# Side-chain swaps in a minibinder for a MarR family regulator

The target is a MarR family transcriptional regulator from Desulfovibrio vulgaris.

Target sequence: MITDRLSQAIVALHERLLSWEHDVAREKGLTVPQTHTLGCLAMHGPLPMKQLASYMGTTTGTVTVLIDRLEAKGFVERHPNERDKRSTLVSLTALGQDLYEGHARRHREMTARLMAPLAPDQRAALLDYLETITRPV

Starting binder: SSDEALRIVLRQLRRLEERAEEADDDDLVDVRYEMRGVLRFISFVIKLYEAEGVESELFKELKKAYKEAKKKYGL

The two are predicted to dock like this:
């Protein structure tokens, strides 16, 4: 009964978050995979293509296409990996960093709107609950 | 009401399948990436509903669609 309602609420929340993700990406002229790529590079710094693909849970072929598109727009750049000359490091440009920061700010604004019906102590409790249920096993 | 949630996730999958059928090679990269995310969420929903003992025709349809999509797209 309560478990059934929680399951339905989780699905509804996921649908809303997915819709937001598409909306925010579109506002910046990006696709969802492109925003994930920029986020991964912003979080981890310069990465070899293989490691970037691993973080994104996809193939190096897929990442290569995404990086080619972002490089053509000036948001990322490739440079030699001094520690492994057969691999290439990918990093954000200054323009790519600015674009990601704008996207991240927009995402924080939408999170705040989602939380607006909750009092501050309710928001703190929700954070604790979410961190509890999403903790790695 | 559990049918409502099942309809939502099934519709998400069907919309991505339609995009995949119409995509060129470049667009297909984006669609496959997004498909992976949706299939992972559907896997979670399936596990949740199986644990609750849900028995509905729509749930059976979702499980079948999930297995077919994973096979078809190599995910």
């Amino acid at each position: 009964m309560i478990t059934d309602r929680l399951s339905q609420a989780i699905v509804a929340l996921h649908e809303r978050l997915l819709s937001w993700e598409h909306d925010v990406a579109r506002e910046k002229g990006l696709t969802v995979p492109q925003t994930h790529t920029l986020g991964c590079l912003a979080m981890h710094g310069p990465l070899p293509m293989k490691q970037l693909a691993s973080y994104m849970g996809t193939t190096t072929g897929t990442v290569t296409v995404l990086i080619d598109r972002l490089e053509a727009k000036g948001f990322v750049e490739r440079h030699p990996n001094e520690r492994d000359k057969r691999s290439t490091l990918v990093s954000l440009t200054a323009l790519g960093q600015d674009l990601y920061e704008g996207h991240a700010r927009r995402h924080r604004e939408m999170t705040a709107r989602l939380m607006a019906p909750l009092a501050p102590d309710q928001r703190a409790a929700l954070l604790d609950y979410l961190e509890t249920i999403t903790r790695p096993v | 009401s559990s049918d409502e949630a099942l309809r939502i996730v099934l519709r998400q999958l069907r919309r991505l399948e339609e995009r995949a059928e119409e995509a060129d090679d470049d667009d297909l990269v984006d669609v496959r990436y997004e498909m992976r995310g949706v299939l992972r969420f559907i896997s979670f929903v399936i596990k949740l509903y199986e644990a609750e003992g849900v028995e509905s025709e729509l749930f059976k349809e979702l499980k079948k669609a999930y297995k077919e999509a994973k096979k078809k797209y190599g995910l």

Every structure and binding outcome here comes from computation, with nothing measured experimentally.

## Trial 1: A5->G/D30->E

What follows from A5->G in the starting binder's first helix and D30->E in its second?

Prediction: The modelled interface improves, and this design becomes the template, the base for further swaps. Binder E30 keeps aspartate's salt bridge to target R69 and, though leaving P33, adds hydrogen bonds to T31 and Q34 and contact with L66. G5 loses target Q8 and only grazes V11. Glutamate's longer reach plausibly helps, but neither swap is tested alone.

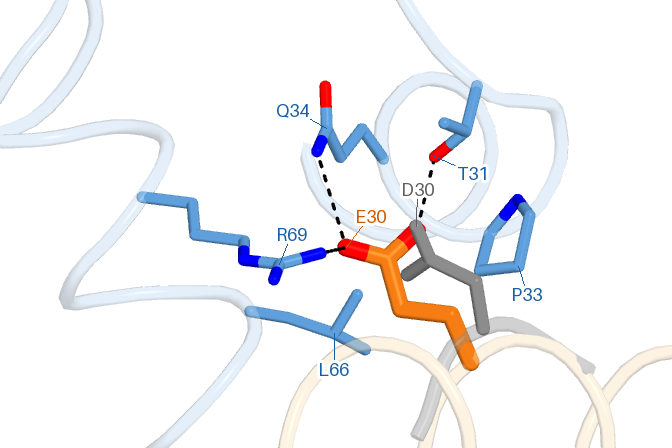
D30->E beside target T31, P33, Q34, L66 and R69, with the old side chain gray, the new one orange and the target's residues blue. In every panel, a dashed line is a polar contact in that particular model; the discussion ignores those that don't recur across predictions.

## Trial 2: I8->R/E30->D

How does the binder fare with I8->R in helix 1 and the reversal E30->D?

Prediction: It comes out behind the template. R8 forms a salt bridge with target E15 but gives up isoleucine's contact with V11. The shorter D30 loses the hydrogen bonds to target T31 and Q34 and the bridge to R69. Either loss could outweigh the new charge pair.

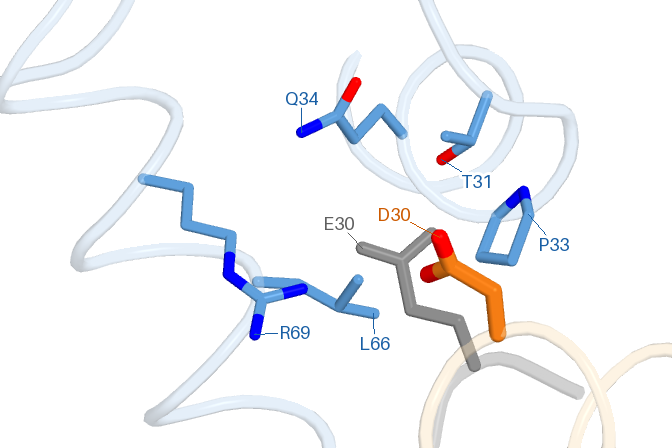
E30->D with target T31, P33, Q34, L66 and R69.

## Trial 3: I8->K/L48->H

What do I8->K and, late in helix 2, L48->H do?

Prediction: The pair is predicted to diminish binding. Binder K8 touches target E15 without a salt bridge and loses V11, while H48 gives up leucine's faint contact with target S7. Both swaps replace hydrophobic side chains with polar ones, which may weaken packing.

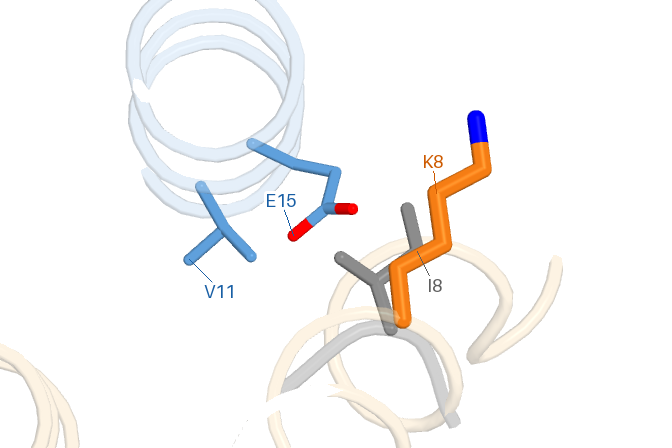
I8->K with target V11 and E15.

## Trial 4: V9->F/R19->Q

How does helix 1 take V9->F together with R19->Q?

Prediction: The modelled interface deteriorates sharply. Binder F9 meets target V11 and H14, where valine only brushed V11, and Q19 loses a marginal contact with target H22. Elsewhere, binder I8, E34 and E52 each lose an interaction, suggesting that the bulky ring may disturb the fit.

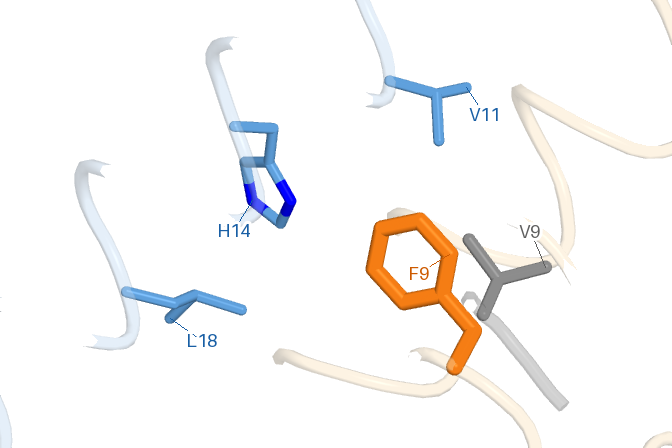
V9->F with target V11, H14 and L18.

## Trial 5: Y33->F

What happens when Y33->F removes a hydroxyl from helix 2?

Prediction: The design falls far behind, with no reliable placement on the target. Binder Y33 lies against target P33, H36, M56, T58 and T62 and hydrogen-bonds to H36. Phenylalanine keeps the ring but cannot form that bond, so the hydroxyl appears central to anchoring the binder.

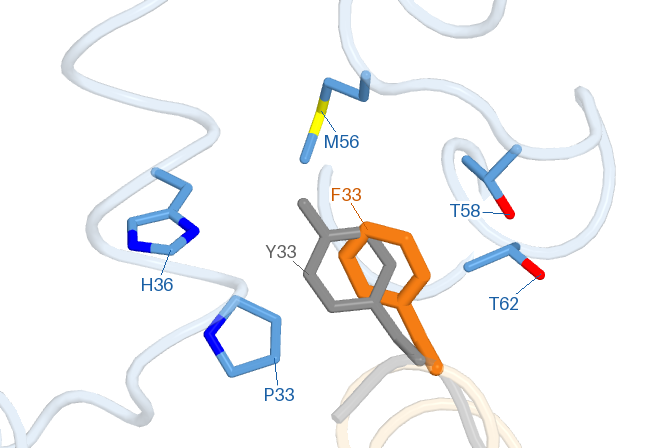
Y33->F with target P33, H36, M56, T58 and T62.

## Trial 6: F41->L

What is the effect of F41->L, midway along helix 2?

Prediction: This variant is inferior by the score. Binder F41 spans target I10, V11 and H14, whereas leucine reaches only H14. Binder V9 and F44 pick up contacts with V11 and I10, but apparently cannot replace a broad aromatic face.

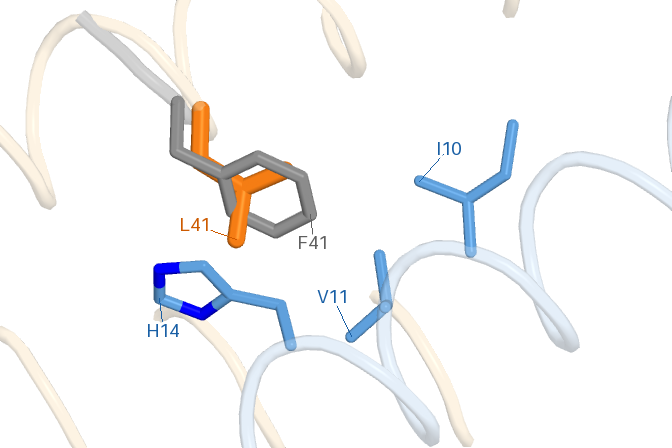
F41->L with target I10, V11 and H14.

## Trial 7: V38->F/F41->Y

Where do V38->F and F41->Y, one helical turn apart, leave the design?

Prediction: It is about level with the template, which stays. Binder F38 rests against target H14 and L18, where valine only skimmed L18. Y41 keeps H14 but loses I10 and V11, so the gain and loss may cancel.

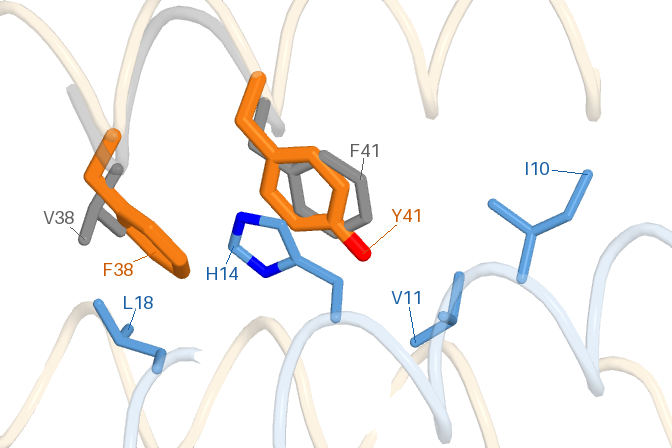
V38->F/F41->Y with target I10, V11, H14 and L18.

## Trial 8: E34->M/F41->L

What comes of combining E34->M with F41->L in helix 2?

Prediction: The design is far inferior by the score, and its position on the target becomes uncertain. Binder E34 normally touches target P33 and hydrogen-bonds to H22, a bond methionine is poorly suited to replace. Since F41->L alone costs less, losing the glutamate probably adds to the damage.

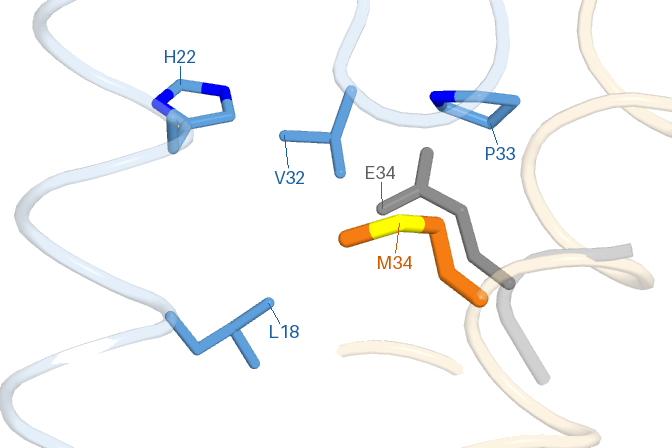
E34->M with target L18, H22, V32 and P33.

## Trial 9: V29->L

What does a larger side chain, V29->L, do early in helix 2?

Prediction: The modelled interface is essentially as good as before, and valine stays. Both side chains meet target T62 and V65, so the extra carbon finds no new partner.

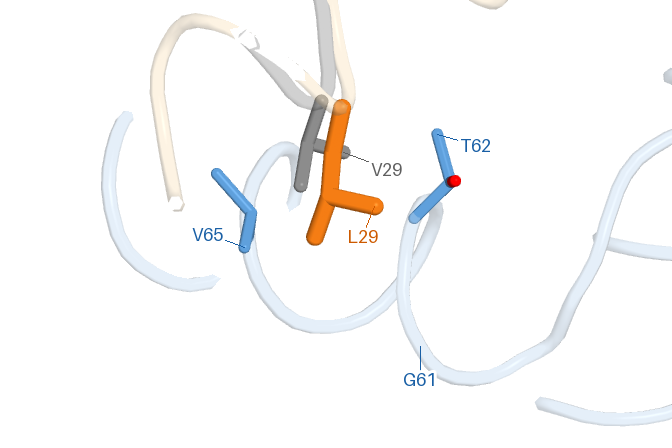
V29->L with target G61, T62 and V65.

## Trial 10: F41->Y

How does F41->Y perform by itself?

Prediction: It is predicted to diminish binding. Binder Y41 retains target V11 and H14 but loses I10, and binder E52 loses its hydrogen bond to target S7. The hydroxyl seems ill suited to this largely hydrophobic patch, which suggests that V38->F compensates in trial 7.

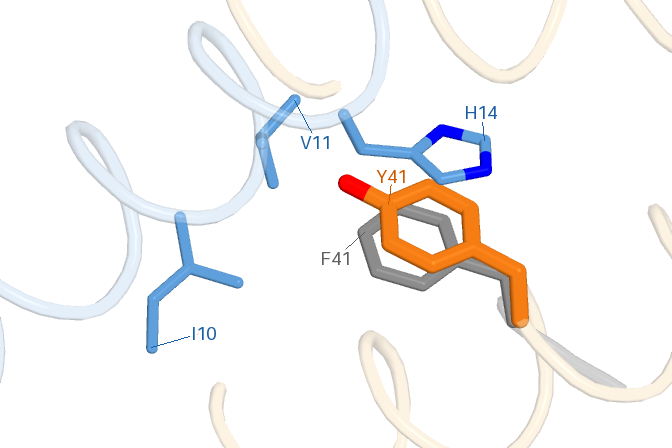
F41->Y with target I10, V11 and H14.

## Trial 11: Q12->N

What results from shortening a helix 1 amide with Q12->N?

Prediction: The variant roughly ties with the template and is not kept. Binder N12 hydrogen-bonds to target E15, where glutamine lightly touches H14, E15 and L18. Binder I8 loses target V11, perhaps offsetting that bond.

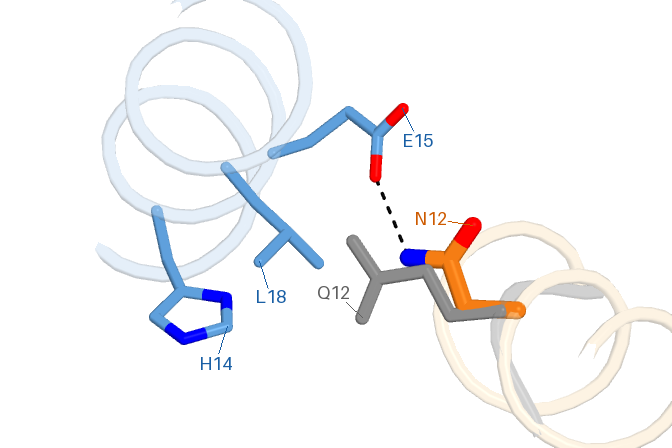
Q12->N with target H14, E15 and L18.

## Trial 12: D26->G

What happens when D26->G removes a side chain near the start of helix 2?

Prediction: The design comes out ahead and becomes the template. Binder D26 rests against target V65, while glycine only grazes V65 and R69. The contacts do not clearly explain the gain, though removing a charge beside a hydrophobic residue could help.

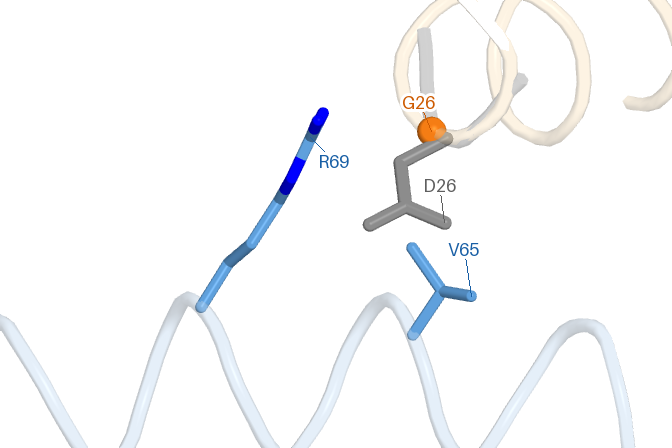
D26->G with target V65 and R69.

## Trial 13: I8->T/F41->L

How does the new template respond to I8->T with F41->L?

Prediction: The modelled interface deteriorates greatly. Binder T8 keeps isoleucine's partners, target V11 and E15, but L41 again loses I10 and V11. The drop exceeds that of F41->L on the earlier template, hinting that the smaller, more polar threonine also costs something.

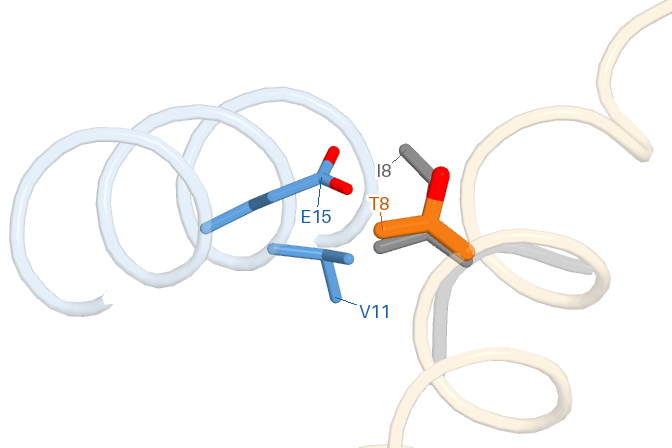
I8->T with target V11 and E15.

## Trial 14: V29->A/R40->K

What do V29->A and R40->K, both in helix 2, bring?

Prediction: Together they are predicted to boost binding, and both enter the template. Binder A29 still meets target T62 and V65, and neither arginine nor lysine at position 40 has a stable target partner. These contacts do not explain the gain or show which swap supplies it.

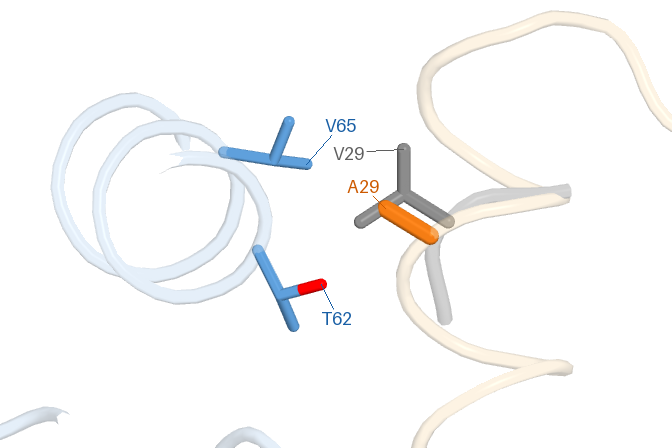
V29->A with target T62 and V65.

## Trial 15: L48->M

What difference does L48->M make late in helix 2?

Prediction: Hardly any by the score, so leucine stays. The flexible methionine keeps target S7 and also reaches I10. Binder R15 loses its salt bridge to target E15, possibly cancelling the benefit.

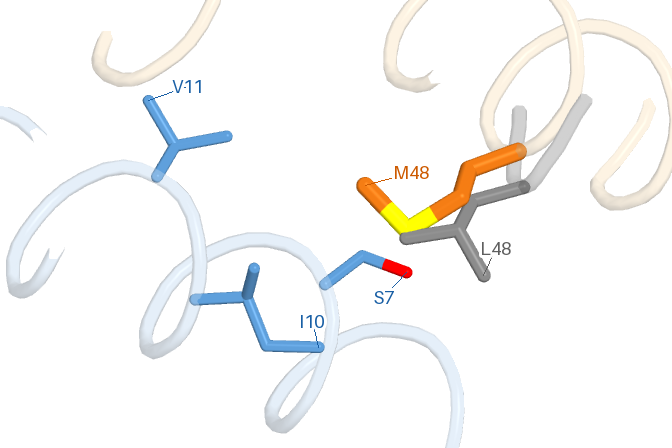
L48->M with target S7, I10 and V11.

## Trial 16: V54->I/E61->K

What follows from V54->I in a binder loop and E61->K in helix 3?

Prediction: The design holds about even, and the template is unchanged. Neither position touches the target consistently before or after, which probably explains why even a charge reversal is tolerated.

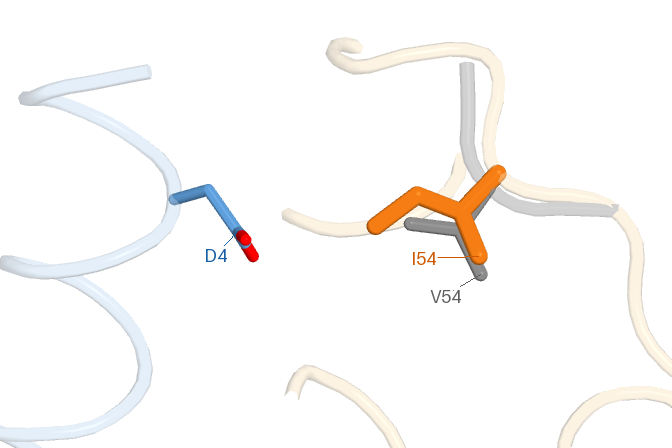
V54->I with target D4.

## Trial 17: E30->K/F41->Y

How does the binder fare with E30->K and F41->Y?

Prediction: It comes out far behind, and no dependable bound arrangement emerges. Lysine replaces binder E30's salt-bridging carboxylate with a positive charge, which target R69 would probably repel. F41->Y is already unfavorable alone, so the two may share the blame.

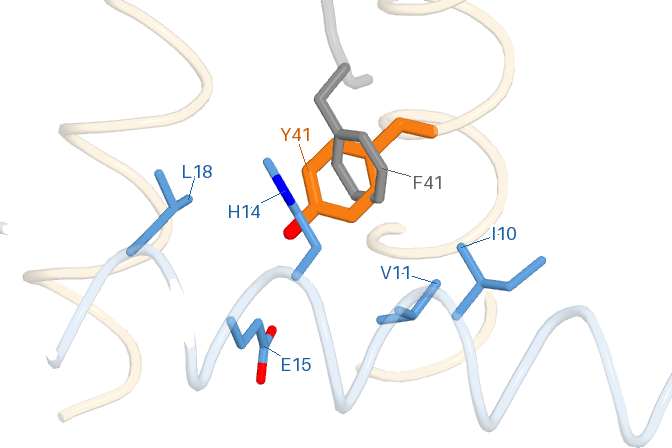
F41->Y with target I10, V11, H14, E15 and L18.

## The final design

The best design is the trial 14 template, carrying A5->G/D26->G/V29->A/D30->E/R40->K. It is far superior to the start by the score, and its interface is predicted with confidence.

Final binder: SSDEGLRIVLRQLRRLEERAEEADDGDLAEVRYEMRGVLKFISFVIKLYEAEGVESELFKELKKAYKEAKKKYGL

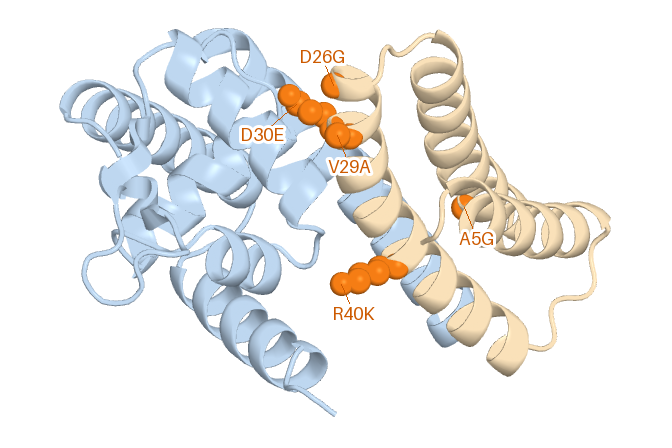
The whole final complex, with the target pale blue, the binder pale orange and side chains that differ from the start as orange spheres.

## What this target wants

The predictions favor an interface carried mainly by binder helix 2. Position 33 calls for tyrosine, with its hydrogen bond to target H36, and position 41 for phenylalanine across target I10, V11 and H14. Evidence from paired swaps also supports glutamate at 30 for target T31, Q34 and R69, glutamate at 34 for target H22, and hydrophobic isoleucine at 8 beside target V11.

Glycine is favored over aspartate at binder position 26, while positions 12, 29 and 48 tolerate conservative swaps. The predictions argue against removing the Y33 hydroxyl or replacing F41 alone with leucine or tyrosine. Less certainly, they disfavor a shorter or positive side chain at 30, a polar one at 8 and a bulky ring at 9.